# Point mutations in a nanobody against a DUF427 domain-containing protein

The target is a DUF427 domain-containing protein.

Target sequence: MVKVYLNDVLVAEGENPPVVEGNYYFPPSAIKKEYFTDSQTHTTCPWKGKASYYNLNVGETNVNDAAWYYPAPKDAAKNIEGHVAFYKNKVVIKE

Starting nanobody, numbered sequentially along the chain: QWQLVESGGGLVQAGGSLRLSCTASGFISRFSTVGWYRQTAGNEREWVALIIDGSITKYADSVKGRFTISRDNAKNTVYLQMNSLKPEDTAVYYCTAIKIIRGPLTYDYWGQGTPVTVSS

Modelled complex:
Amino acid sequence: MVKVYLNDVLVAEGENPPVVEGNYYFPPSAIKKEYFTDSQTHTTCPWKGKASYYNLNVGETNVNDAAWYYPAPKDAAKNIEGHVAFYKNKVVIKE
Amino acid sequence: QWQLVESGGGLVQAGGSLRLSCTASGFISRFSTVGWYRQTAGNEREWVALIIDGSITKYADSVKGRFTISRDNAKNTVYLQMNSLKPEDTAVYYCTAIKIIRGPLTYDYWGQGTPVTVSS
């Protein structure tokens, strides 16, 4: 079970999330959506495609661009479509 | 600073084989993803084969079972073994290496390309 916290509040947990390039990718069912809001930030990877971003909001704490996902990944990354990964320096990830 | 140099391209008859090499000017073990793309005139560059996280291989459907990607970290070289070549494999083949900066942010490096022509 892999768990993700912001300020000791659980924001995601999943059993055996895929690991791609050293990042856990949590399926949409594994995140607590009430803590996530859409960001306008996007970045592009040649083989994964265009990443969209989430901000995390927990109480008075707001962390911009704390997580990313690929809503329409390229073929080679179809296994992580819609899965959410987190910046390791912006959250606490416990295995 | 980082350079990728492809070699091994050329003219080959359909059904033949070629082995492409891509040599990096530094350690390829520092890249999260290395691989091959190809491009025909007037078209976008398309992926062919990738090695992800040093060991996970992925292939485009059009080349599965015919092409094999491999790497030799000691020689800083990525290989593409191309068997059972078809005229539709004719393209300029580009080596790529992709480095993770942070999160999903990457830098991608590309070689100059090596032409492959498969005659019928």
């Amino acid at each position: 079970m892999v768990k993700v916290y912001l300020n000791d509040v659980l924001v995601a947990e999943g059993e055996n999330p895929p690991v791609v390039e050293g990042n856990y990718y949590f399926p949409p069912s594994a995140i607590k959506k009430e803590y996530f809001t859409d960001s306008q930030t996007h970045t592009t990877c040649p083989w994964k495609g265009k990443a969209s971003y989430y901000n995390l909001n927990v109480g008075e704490t707001n962390v911009n661009d704390a997580a990313w996902y690929y809503p329409a990944p390229k073929d080679a990354a179809k296994n992580i479509e819609g899965h959410v990964a987190f910046y390791k320096n912006k959250v606490v990830i416990k295995e | 600073q980082w350079q990728l140099v492809e070699s091994g391209g050329g003219l080959v008859q359909a059904g033949g084989s070629l082995r492409l090499s891509c040599t990096a000017s530094g350690f390829i073990s520092r890249f999260s993803t290395v691989g091959w793309y190809r491009q025909t005139a007037g078209n976008e560059r398309e992926w062919v084969a990738l090695i992800i996280d040093g060991s996970i291989t992925k292939y485009a459907d059009s080349v599965k079972g015919r092409f094999t990607i491999s790497r030799d970290n000691a020689k800083n070289t990525v290989y593409l073994q191309m068997n059972s070549l078809k005229p539709e494999d004719t393209a300029v083949y580009y080596c790529t290496a992709i480095k993770i900066i942070r999160g999903p942010l990457t830098y991608d490096y590309w070689g100059q390309g090596t032409p492959v022509t498969v005659s019928s």

All structures and changes in binding described here come from computation, not from measurement.

## Trial 1: Ile100Ala

The CDR3 mutation Ile100Ala is predicted to strengthen binding to the target. Ile100 rests against target Glu21, and the smaller alanine keeps that contact, while binder Ile98 gains a contact with target Trp47. Removing bulk may let the neighboring part of the loop settle closer to the target. Ala100 enters the template, the best design so far and the basis for the next mutation.

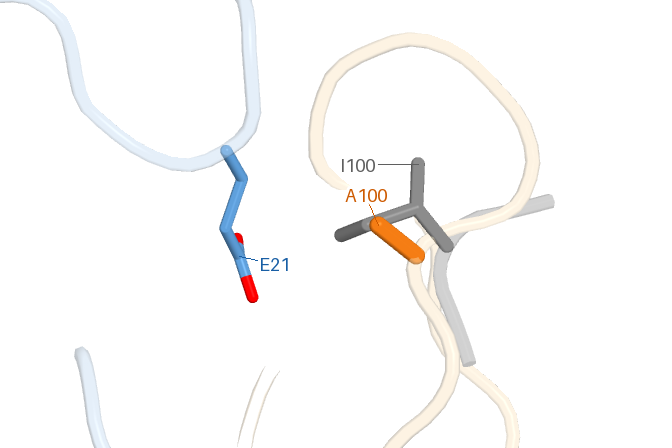
Ile100Ala beside target Glu21, with the old side chain in gray, the new one in orange and the target in blue. These views use one predicted model apiece and draw its polar contacts as dashes; only those that persist from model to model count as bonds in the text.

## Trial 2: Thr106Gly

Thr106Gly, also in CDR3, is expected to impair binding severely. Thr106 only grazes target Thr44, Cys45 and Pro46, yet with glycine the binder cannot be placed reliably on the target. Glycine frees the backbone, so the threonine may matter for the shape of the loop. The template keeps Thr106.

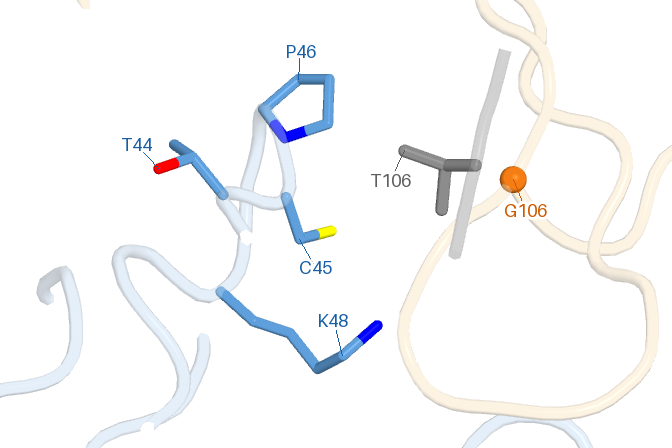
Thr106Gly with target Thr44, Cys45, Pro46 and Lys48.

## Trial 3: Tyr107Glu

Modelling of Tyr107Glu against the target places it above the template. Neither side chain makes a lasting target contact from this CDR3 position. Elsewhere, binder Asp53 stops packing against target Glu21, though it keeps its hydrogen bond to that residue's backbone. The contacts do not explain the gain. Glu107 is carried forward.

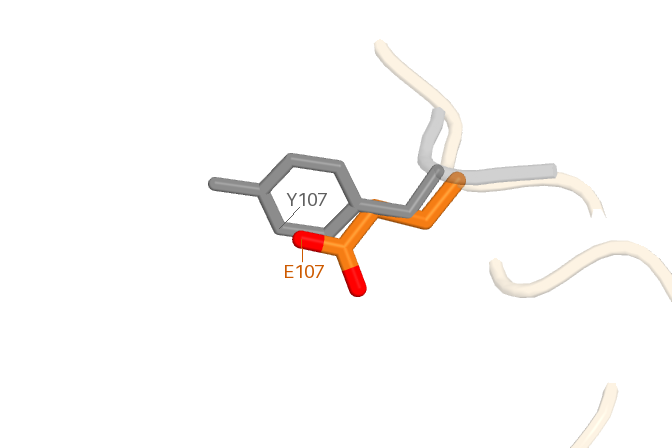
Tyr107Glu, with no target residue near enough to be drawn.

## Trial 4: Thr106Gly

Thr106Gly, when compared with the template that now carries Glu107, produces far looser predicted binding. Here Thr106 lightly brushes target Glu21 and Lys48 as well as Thr44, Cys45 and Pro46. The glycine variant again yields no dependable model of the complex, consistent with a loop that needs a side chain here. Thr106 stays.

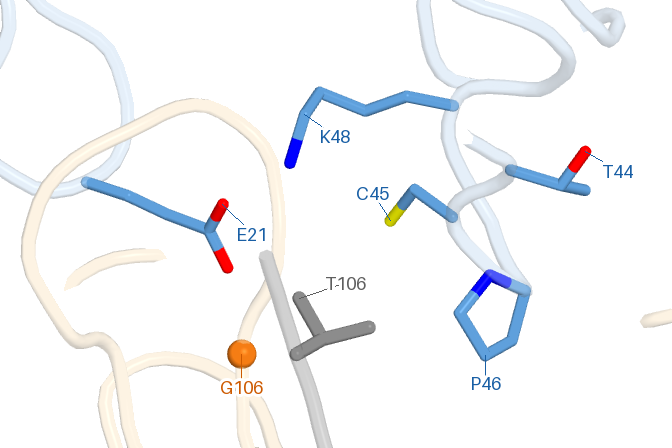
Thr106Gly with target Glu21, Thr44, Cys45, Pro46 and Lys48.

## Trial 5: Asp53Lys

In the Asp53Lys variant, predicted recognition of the target is much poorer than in the template. Asp53, in CDR2, hydrogen-bonds to the backbone of target Glu21, whereas lysine hardly engages that residue despite its complementary charge. Binder Ala100 also loses its contact with Glu21.

Binder Thr33 gains a hydrogen bond to target Glu21, and binder Pro104 a contact with target Ala51, but these do not compensate. The site appears to suit a short hydrogen-bonding side chain, and Asp53 is retained.

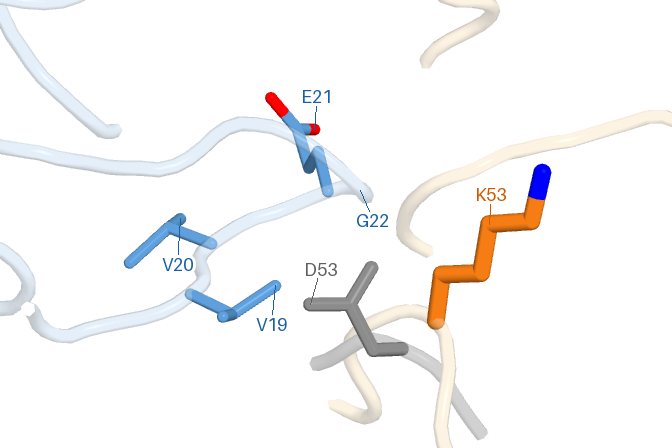
Asp53Lys with target Val19, Val20, Glu21 and Gly22.

## Trial 6: Pro104Met

The computed effect of Pro104Met is to reduce binding sharply. Pro104, in CDR3, nestles against the aromatic target residues Tyr53, Trp68 and Tyr87. With methionine, no credible bound arrangement emerges. Proline offers a compact ring to aromatic surfaces and also restrains the backbone, and a flexible methionine probably serves neither role. The template is unchanged.

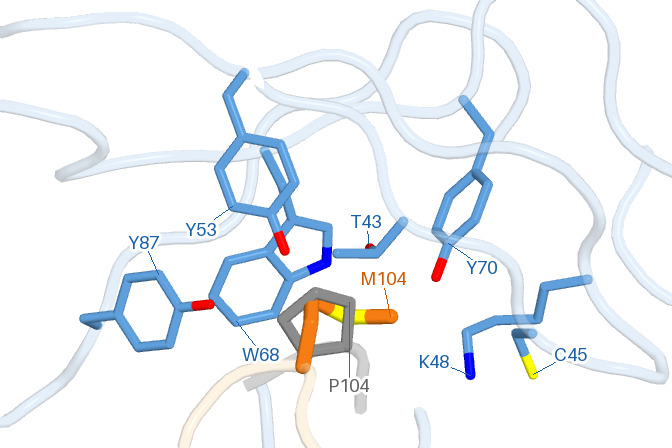
Pro104Met among target residues including Tyr53, Trp68, Tyr70 and Tyr87.

## Trial 7: Asp53Glu

The charge-preserving mutation Asp53Glu is predicted to weaken binding greatly. Glutamate keeps the hydrogen bond to the backbone of target Glu21 and adds packing against target Val20 and Glu21. However, binder Ser32 and Ala100 no longer pack against Glu21. As with lysine, a longer side chain seems to disturb the fit of its neighbors around this target loop. Asp53 stays.

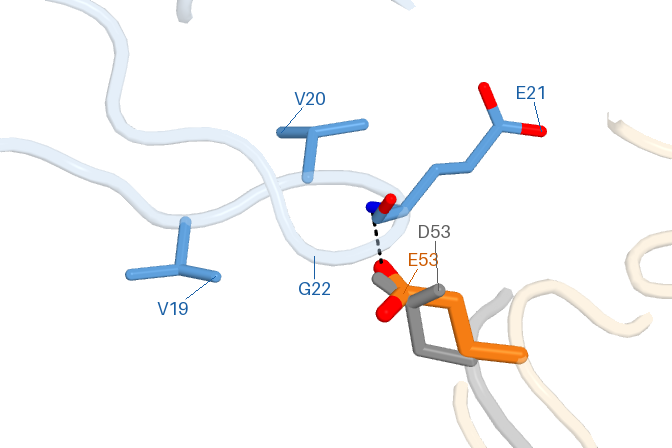
Asp53Glu with target Val19, Val20, Glu21 and Gly22.

## Trial 8: Ile101Leu

Ile101Leu is expected to improve binding. Neither residue holds a steady contact with the target, so the contacts offer no explanation. Moving the side-chain branch away from the backbone might ease the conformation of CDR3, but this is conjecture. Leu101 joins the template.

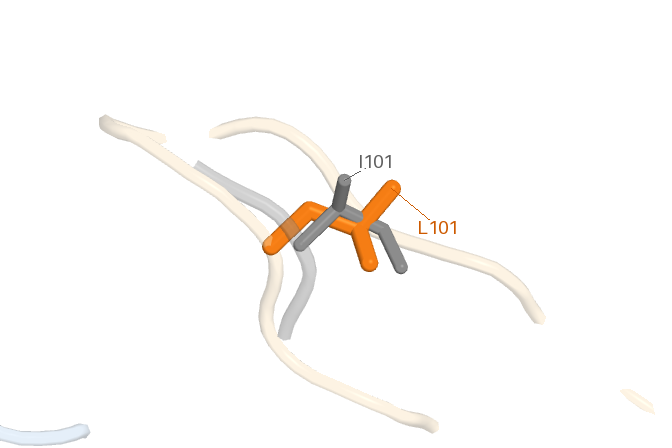
Ile101Leu, with no target residue close enough to show.

## Trial 9: Ala100Ile

Modelling places Ala100Ile, a return to the starting residue, below the template. Both side chains lie against target Glu21, and the isoleucine variant gains a hydrogen bond from binder Thr33 to Glu21. The result agrees with the first trial and suggests that a small side chain fits better here. Ala100 is kept.

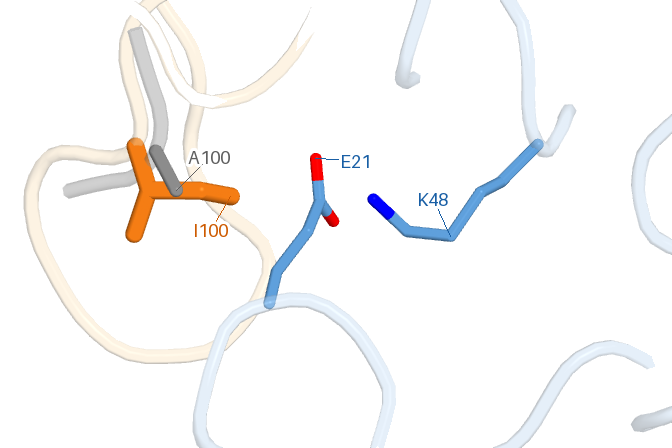
Ala100Ile with target Glu21 and Lys48.

## Trial 10: Asp53Ser

Asp53Ser, when compared with the template, produces looser predicted binding. Serine preserves the hydrogen bond to the backbone of target Glu21, and binder Thr33 gains a bond to the same residue. The penalty is smaller than with lysine or glutamate, plausibly because the short serine leaves neighboring contacts intact. Aspartate's shape or charge appears to add something beyond the bond itself, and it remains in the template.

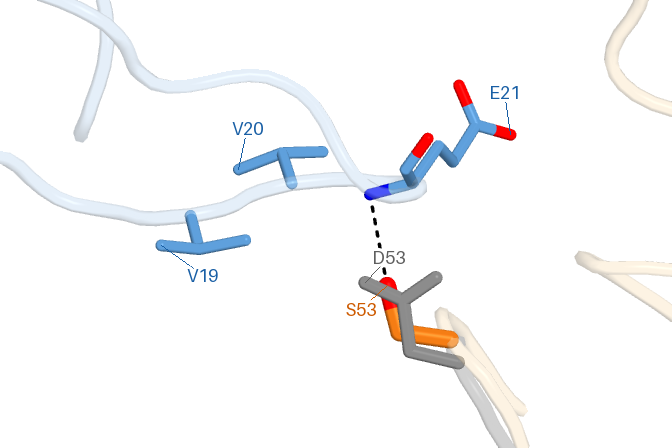
Asp53Ser with target Val19, Val20 and Glu21.

## Trial 11: Ile98Arg

In the Ile98Arg variant, modelled recognition of the target is far poorer than in the template. Ile98, in CDR3, sits against target Pro46 and Trp47, and with arginine the position of the binder becomes uncertain. This nonpolar patch probably cannot accommodate a long, charged side chain that is costly to remove from water. Ile98 is retained.

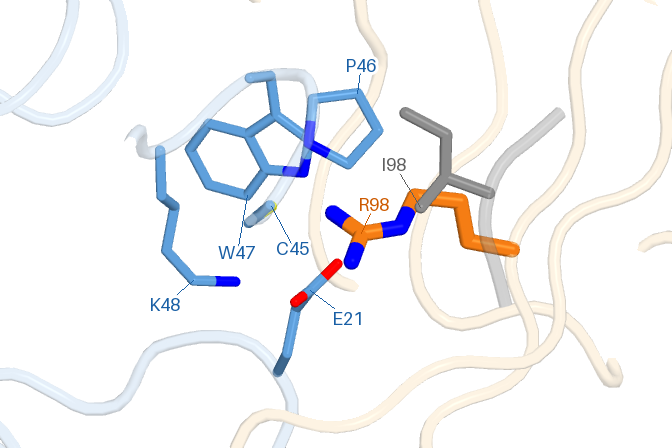
Ile98Arg with target Glu21, Cys45, Pro46, Trp47 and Lys48.

## Trial 12: Thr106Tyr

What Thr106Tyr does in the prediction is reduce binding. In the current template, Thr106 packs against target Cys45. Tyrosine keeps that contact, extends to target Pro46 and hydrogen-bonds to the backbone of target Thr44, while binder Thr33 gains a bond to target Glu21.

These added contacts do not account for the loss. Taken with the glycine trials, the result suggests that the loop favors a modest, branched side chain here. Thr106 stays.

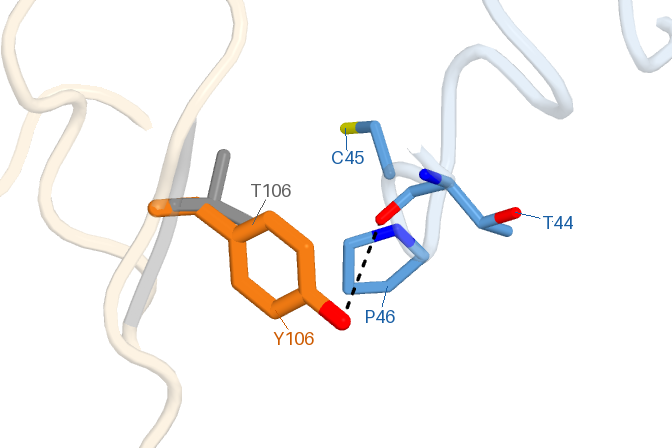
Thr106Tyr with target Thr44, Cys45 and Pro46.

## Trial 13: Lys58Asn

The CDR2 mutation Lys58Asn is predicted to weaken binding. Lys58 lies against target Ala76 and hydrogen-bonds to its backbone and to target Asn79. Asparagine keeps only the backbone bond, and a new bond from binder Thr33 to target Glu21 does not make up the difference. Asparagine is probably too short to span the site. The template keeps Lys58.

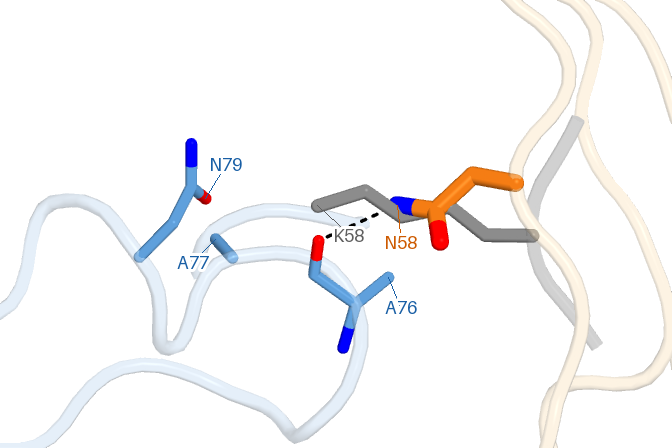
Lys58Asn with target Ala76, Ala77 and Asn79.

## Trial 14: Ala100Pro

Ala100Pro is expected to impair binding. Proline contacts target Glu21 as alanine does, but binder Ser32 loses its hydrogen bond and its packing with that residue. Like isoleucine, proline is bulkier than alanine, and its backbone constraint may further alter the fit around Glu21. Ala100 stays.

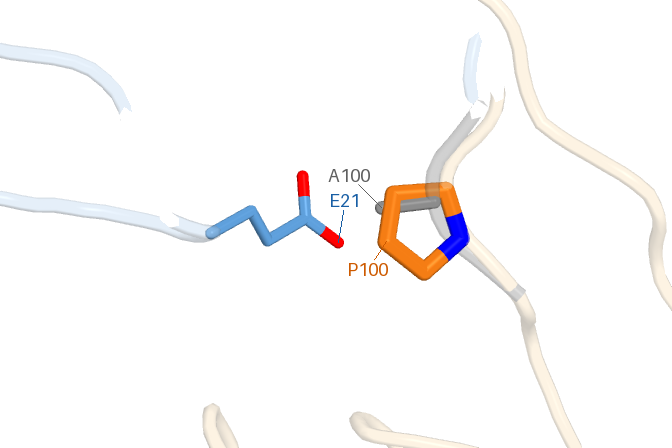
Ala100Pro beside target Glu21.

## Trial 15: Asp108Tyr

Modelling of Asp108Tyr places it far below the template. Both residues contact target Pro46 from CDR3, and the variant gains a hydrogen bond between binder Thr33 and target Glu21, so the contacts leave the drop unexplained. Either the bulk of the ring or the loss of charge could be responsible. Asp108 is retained.

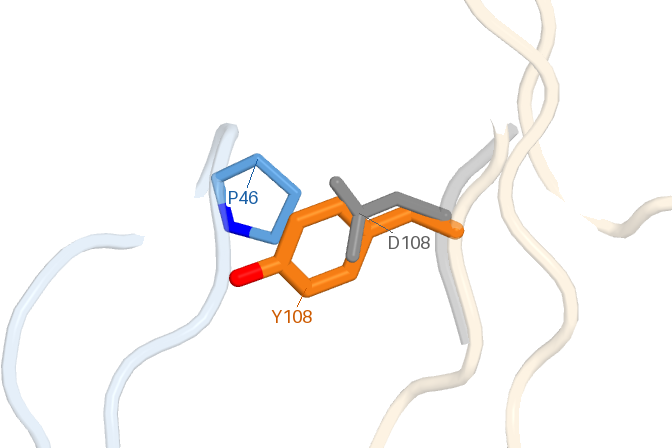
Asp108Tyr beside target Pro46.

## Trial 16: Thr33Val

Thr33Val in CDR1, when compared with the template, produces tighter predicted binding. Thr33 packs against target Trp47 and hydrogen-bonds to it. Valine, of nearly the same shape but with a methyl in place of the hydroxyl, keeps only the packing, and binder Thr106 stops packing against target Cys45.

A nonpolar group may suit the tryptophan better than a hydroxyl, whose hydrogen bond has to repay the cost of leaving water. Val33 enters the template.

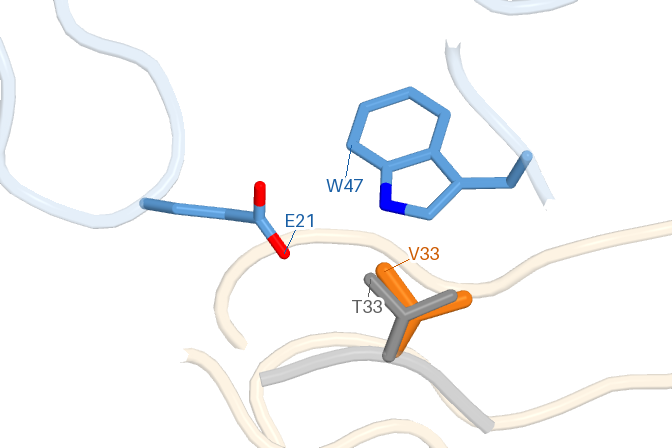
Thr33Val with target Glu21 and Trp47.

## Trial 17: Lys58Leu

In the Lys58Leu variant, predicted recognition of the target is poorer than in the template. Leucine still rests on target Ala76 but cannot form lysine's hydrogen bonds to the Ala76 backbone and target Asn79. Binder Leu50 also loses its contact with target Trp47. Together with the asparagine result, this suggests that the site uses both the long chain and the polar tip of lysine. Lys58 stays.

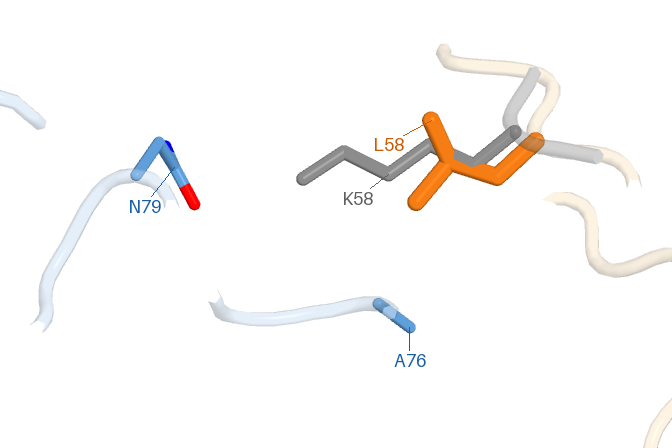
Lys58Leu with target Ala76 and Asn79.

## The design with Thr33Val, Ile100Ala, Ile101Leu and Tyr107Glu

The best design carries Thr33Val, Ile100Ala, Ile101Leu and Tyr107Glu. It is predicted to bind far better than the starting nanobody, and its interface is modelled with confidence.

Final sequence: QWQLVESGGGLVQAGGSLRLSCTASGFISRFSVVGWYRQTAGNEREWVALIIDGSITKYADSVKGRFTISRDNAKNTVYLQMNSLKPEDTAVYYCTAIKALRGPLTEDYWGQGTPVTVSS

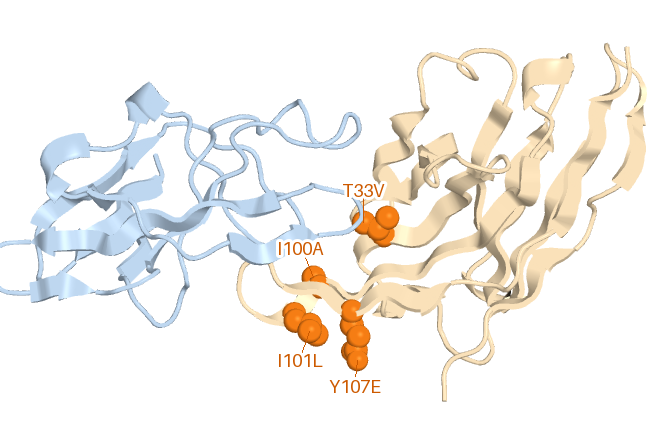
The final complex, with the target in pale blue, the binder in pale orange and the side chains that differ from the start as orange spheres.

## What the predictions favor against this target

The predictions favor nonpolar side chains around target Pro46 and Trp47. Binder Val33, Leu50, Ile52 and Ile98 surround the tryptophan, and Ile98 also meets the proline. Valine is preferred to threonine at position 33 even at the cost of a hydrogen bond, and arginine at 98 is strongly disfavored. Binder Asp108, also against Pro46, fares much better than tyrosine. At the aromatic cluster of target Tyr53, Trp68 and Tyr87, the compact binder Pro104 is strongly preferred to methionine.

Around target Glu21, the predictions favor short side chains: alanine at binder position 100 and aspartate at 53, which bonds to the target backbone. At target Ala76 and Asn79, they favor the reach and hydrogen bonding of binder Lys58. Other modelled contacts remain untested: binder Ser32 with target Glu21, the binder's own framework Trp47 with target Asp75 and Ala76, binder Arg102 with target Tyr87, and binder Leu105 with target Thr43.

CDR3 positions with little or no target contact also matter, with Leu101, Thr106 and Glu107 preferred for reasons the contacts do not settle. Added contacts alone are a poor guide, since several variants gain them and still lose predicted binding. The predictions argue against glycine or tyrosine at binder position 106, long side chains at 53, extra bulk at 100, and replacements at 58 that keep only part of what lysine does.